# Editing a nanobody against L-carnitine dehydrogenase

The target is L-carnitine dehydrogenase from Hyphomicrobiales, possibly a single domain of it.

Target sequence: MLDGIDFEPVFFAPFVSSVMTVEPNWGDHHGQLNAAYYGLLFDRAVDEAVFLVGLGPHRVESRSASFVTIEAHQRFLRELRVGQEVRVTLRLVNYDDKRMHLFQELHHAREGWIAATCEQIAQHVEAGTRRVAPFPDEVLERLALMKAAHGALPIPEGLGRPVNMPIRLS

Starting nanobody, numbered sequentially along the chain: QVQLVESGGGLVQAGDSLRLSCAASGRTFSDLYMGWFRQAPGKERERVASIYWDGGYTDYADSVKGRFTISRDNAKRTLYLQMNTLKPEDTAVYYCAAQTKRGKGYWGQGTQVTVSS

Every structure and outcome here is a computer prediction, not a laboratory measurement.

## Y57F, Q99L and K104G

Q: Binder Y57 (CDR2) contacts target V16, R87 and T89. In CDR3, Q99 hydrogen-bonds to target V10's backbone and touches F12, while K104 meets target F7. Should I expect Y57F, Q99L and K104G to boost binding?

A: No, expect a decline, with no reliable pose. Leucine cannot form side-chain hydrogen bonds, which may contribute.

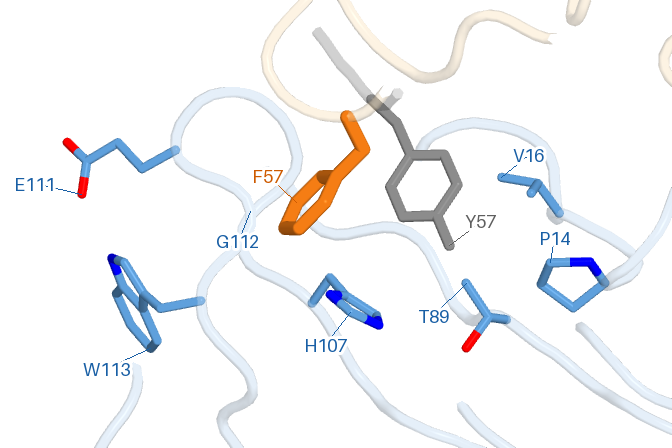
Y57F near target P14, V16 and T89, with the old side chain gray, the new orange and target residues blue. Dashes in these pictures mark polar contacts in a single prediction; the text goes by what most predictions agree on, which may be fewer bonds.

## Y52W, A98G and Y106N

Q: Binder Y52 (CDR2) contacts target V16, V19 and R87 and hydrogen-bonds to the S17 and V19 backbone. CDR3's A98 and Y106 graze target V10. Does the Y52W/A98G/Y106N variant gain or lose affinity?

A: It loses predicted affinity, and its placement is uncertain. Tryptophan may be too bulky here.

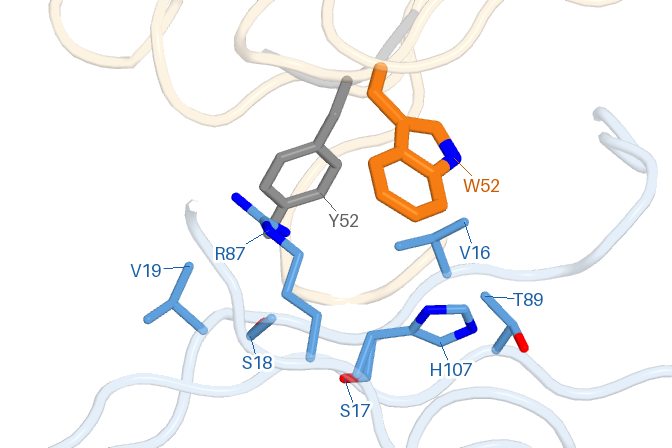
Y52W near target V16, S17, V19 and R87.

## A97S and G105L

Q: In CDR3, binder A97 rests against target V10 and F12, and G105 shares a backbone hydrogen bond with target E8. Is binding preserved with A97S and G105L?

A: No, predicted binding drops and no clear pose emerges. Serine may suit the nonpolar patch poorly, or leucine may crowd the backbone pairing.

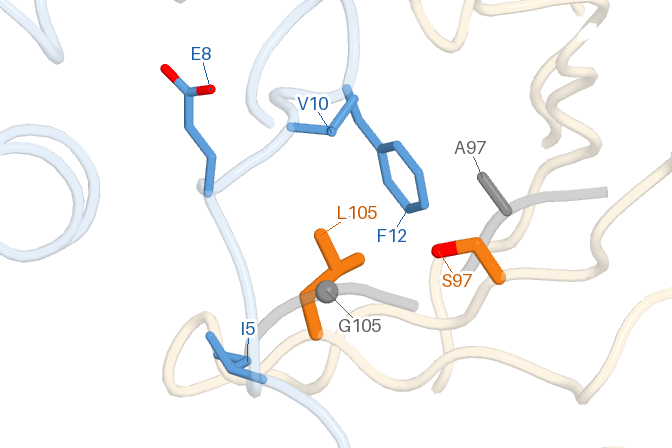
G105L and A97S near target E8, V10 and F12.

## Y52G and R102Q

Q: Binder Y52 lies along target V16 to V19, and R102 (CDR3) brushes target F51. Should I expect Y52G and R102Q to boost binding?

A: No, expect little change, and the incumbent stays. Neither new residue holds a steady contact, and binder R47 and K104 let go of target A13 and F7. The tyrosine appears dispensable despite its many contacts.

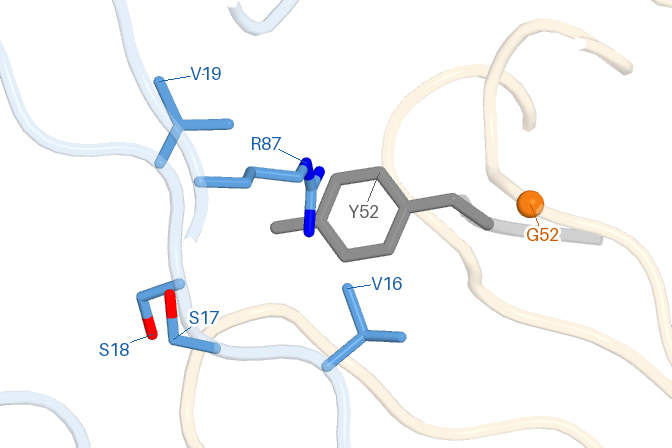
Y52G near target V16, S17, V19 and R87.

## Y106N

Q: Binder Y106 only skims target V10. Does Y106N alone gain or lose affinity?

A: Neither, in the prediction, though the pose is unreliable. The incumbent stays. This tentatively points to Y52W or A98G for the earlier decline.

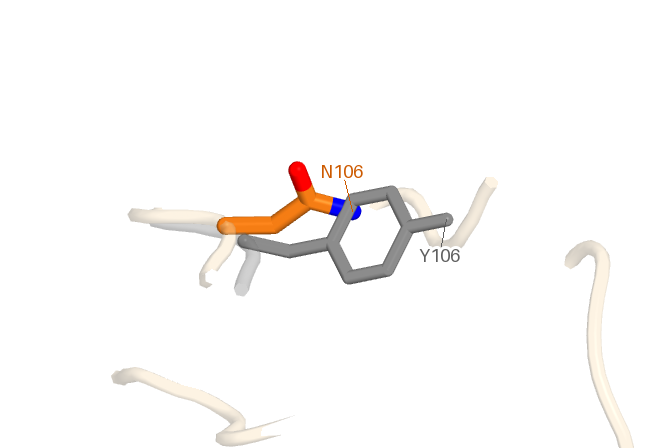
Y106N overlaid on the incumbent's pose, with no target residue close enough to draw.

## Y33P, W53F and Q99L

Q: Binder Y33 (CDR1) leans on target F12 and V16, W53 (CDR2) grazes target S17, and Q99 bonds to target V10. Is binding preserved with Y33P, W53F and Q99L?

A: No, it is predicted to fall, without a dependable pose. Proline's short reach or the loss of glutamine's amide could be responsible.

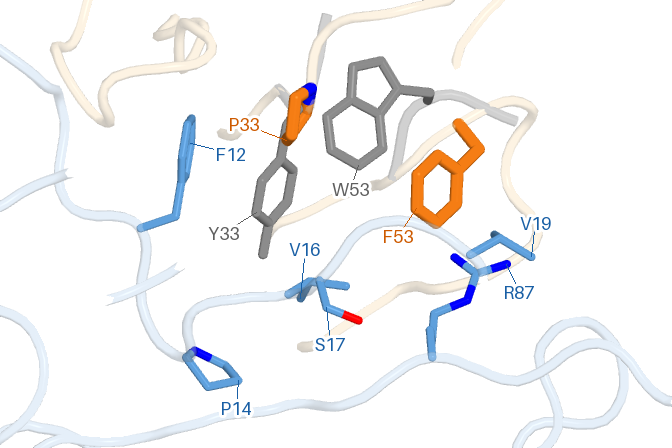
W53F and Y33P overlaid on the incumbent's pose near target F12, V16 and S17.

## Y33F, M34F and G35N

Q: Binder Y33 covers target F12 and V16, while its CDR1 neighbors M34 and G35 lightly touch F12. Should I expect Y33F, M34F and G35N to boost binding?

A: No, expect a decline. The pose is unresolved, but added bulk at binder positions 34 and 35 might disturb the fold or crowd target F12.

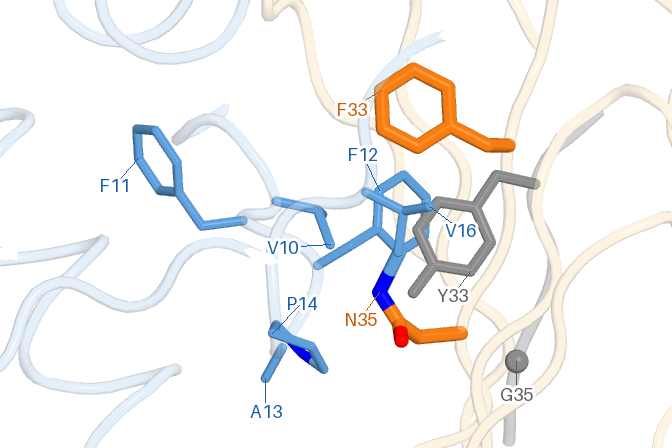
Y33F and G35N near target V10, F12 and V16.

## Y33R and T100D

Q: Binder Y33 sits against target F12 and V16, whereas T100 (CDR3) has no lasting contact. Does the Y33R/T100D variant gain or lose affinity?

A: It gains predicted affinity and becomes the incumbent. Binder R33 keeps both contacts and adds a hydrogen bond to target P14's backbone, while D100 makes no steady contact. Binder R47 loses its bond to target A13, and Y52 leaves target V19. Arginine's long stem and hydrogen-bonding tip plausibly suit this site, though the two edits are not separated.

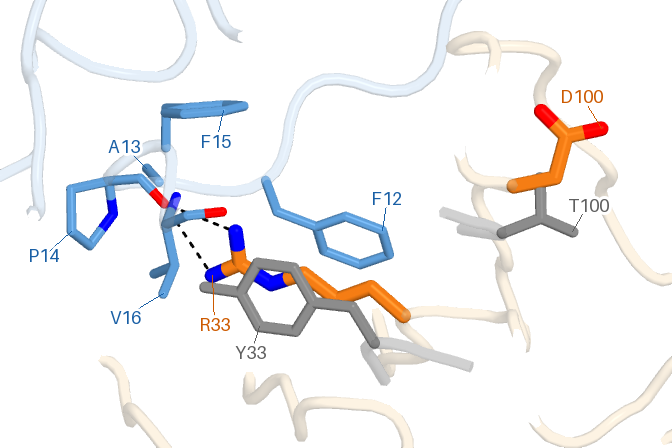
Y33R and T100D near target F12, P14 and V16.

## A97L

Q: In the new incumbent, binder A97 contacts target V10. Is binding preserved with A97L?

A: No, modelled binding is reduced. Binder L97 reaches target V10 and F12, but the pose moves, and binder R33, F37 and Q99 lose contacts with target P14, F12 and L52, respectively. The larger side chain probably wedges the partners out of alignment.

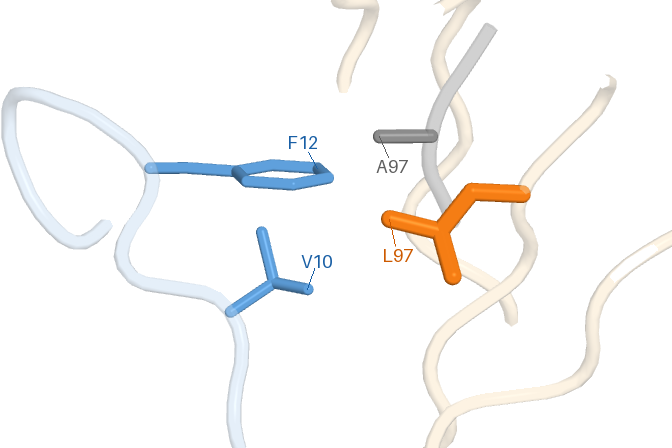
A97L beside target V10 and F12.

## R33P, D54N and R102K

Q: Binder R33 engages target F12, P14 and V16, D54 (CDR2) forms a salt bridge with target R87, and R102 grazes target F51. Should I expect R33P, D54N and R102K to boost binding?

A: No, expect a decline. The binder shifts, with P33 only brushing target F12 and neither N54 nor K102 holding a contact. New bonds from binder Y52 to the target A13 and P14 backbone apparently fail to compensate.

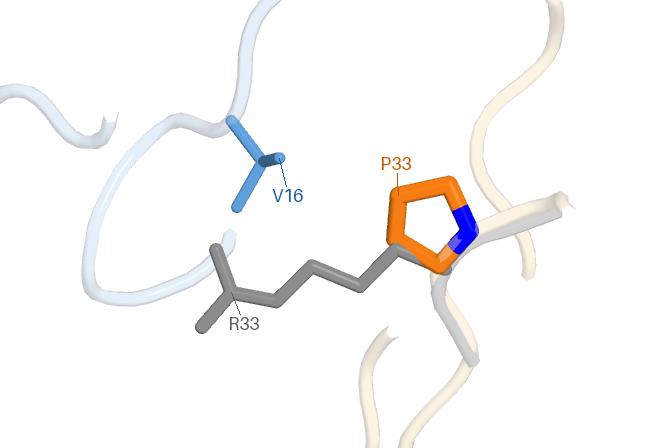
R33P near target V16, with the old binder overlaid on the new pose.

## D54S

Q: Binder D54 pairs with the positively charged target R87. Does D54S gain or lose affinity?

A: It loses a great deal of predicted affinity, and no trustworthy pose remains. Serine removes the negative charge, which this incumbent likely needs near target R87.

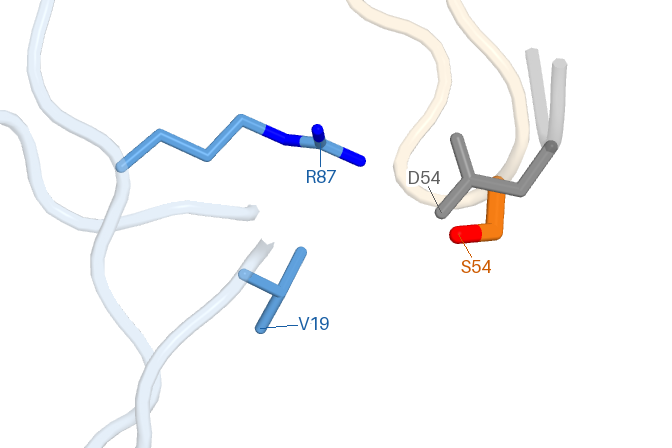
D54S overlaid on the incumbent's pose near target V19 and R87.

## Y57F and R102T

Q: Binder Y57 now lies against target V16 and T89, and R102 skims target F51. Is binding preserved with Y57F and R102T?

A: No, it is predicted to weaken. Binder F57 merely grazes target R87 and T89, and T102 still skims F51. These contacts do not settle the cause.

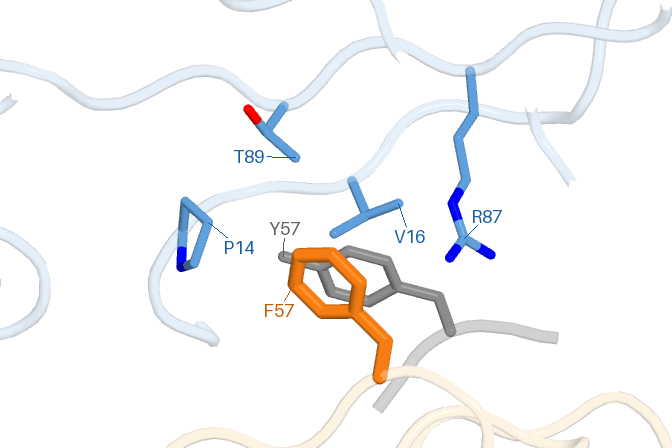
Y57F near target V16, R87 and T89.

## A97V and G105L

Q: Binder A97 meets target V10, and G105 lightly touches target F7, E8 and V10. Should I expect A97V and G105L to boost binding?

A: No, expect a steep decline and no clear pose. Both edits add branched bulk near target V10, where room seems limited.

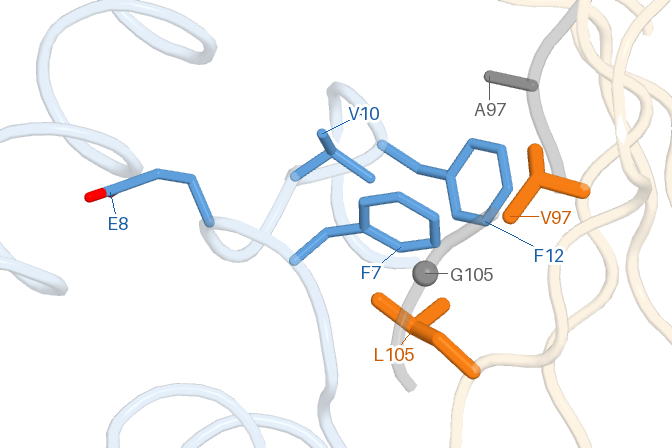
G105L and A97V near target F7, E8, V10 and F12.

## Y57D, G103A and G105S

Q: Binder Y57 contacts target V16 and T89. In CDR3, G103 brushes target L52, and G105 brushes F7, E8 and V10. Does the Y57D/G103A/G105S variant gain or lose affinity?

A: It gains predicted affinity and replaces the incumbent. Binder A103 settles against target L52. Binder S105 fits against target F7, P9 and V10 and hydrogen-bonds to V10's backbone. Small additions seem to fill these gaps, though no edit earns sole credit.

In CDR2, W53 picks up target V16 and R87, while Y52 and D54 release R87. Binder D57 has no steady contact, but may supply useful charge nearby.

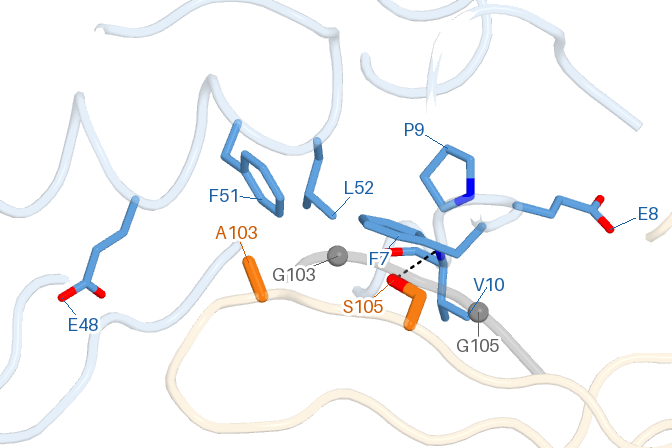
G105S and G103A near target F7, P9, V10 and L52.

## G35Q, Y52M and R102I

Q: Binder G35 grazes target F12, Y52 rests on V16, and R102 skims F51. Is binding preserved with G35Q, Y52M and R102I?

A: No, predicted binding falls sharply, with no credible pose. As with G35N, crowding near target F12 is possible but unproven.

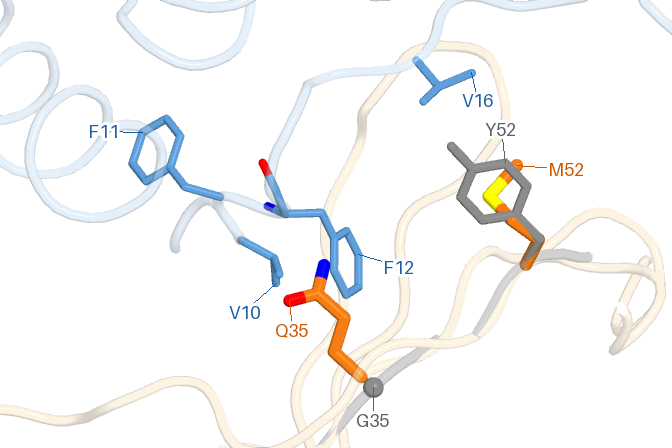
Y52M and G35Q overlaid on the incumbent's pose near target F12 and V16.

## Y52L

Q: Binder Y52 contacts target V16. Should I expect Y52L to boost binding?

A: Yes, a boost is likely, and the edit is kept. Binder L52 meets both target V16 and R87, which binder W53 releases. A compact nonpolar side chain probably fits better between the valine and the arginine's stem.

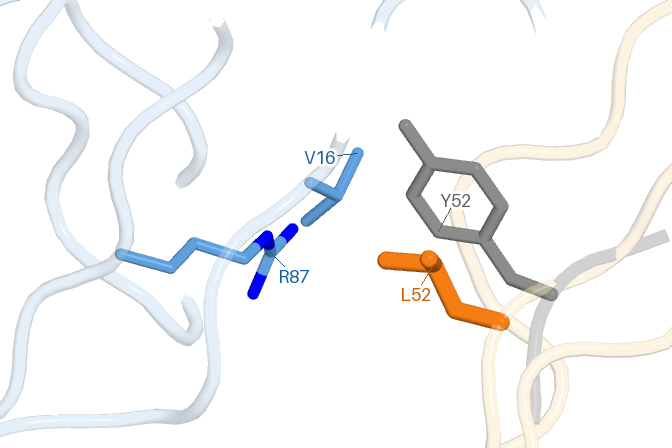
Y52L beside target V16 and R87.

## What this target wants from a binder

The best design carries Y33R, Y52L, Y57D, T100D, G103A and G105S. Its predicted binding is far better than the starting nanobody's, and its interface is confidently modelled.

Final sequence: QVQLVESGGGLVQAGDSLRLSCAASGRTFSDLRMGWFRQAPGKERERVASILWDGGDTDYADSVKGRFTISRDNAKRTLYLQMNTLKPEDTAVYYCAAQDKRAKSYWGQGTQVTVSS

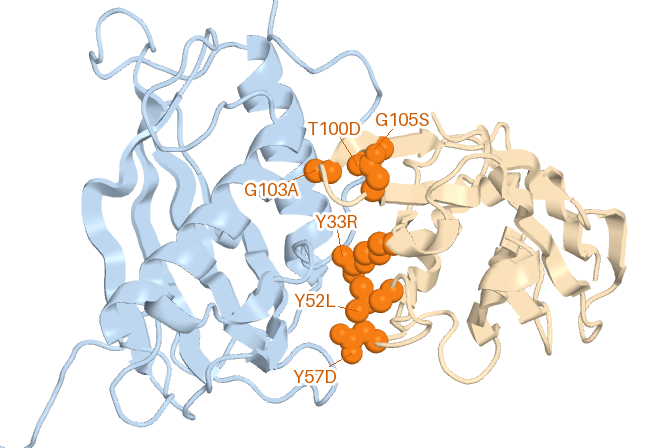
The final complex, target pale blue and binder pale orange, with changed side chains as orange spheres.

The predictions favor covering the target's largely nonpolar loop from F7 to V19 while hydrogen-bonding to its backbone. Binder R33 bonds to target P14, Q99 and S105 to V10, and framework W107 to E8. Binder F37 and S50 help cover target F12.

They favor small side chains at binder positions 97, 103 and 105, and leucine at 52. Complementary charges flank the site: in the final model, binder R45 pairs with target E8, and D57, rather than D54, with target R87.

They argue against leucine at binder position 97 and against removing D54's charge with no other acid nearby. Enlarging G35, or placing proline at 33 or leucine at 99 or 105, also looks unfavorable, though these edits appear only in combinations.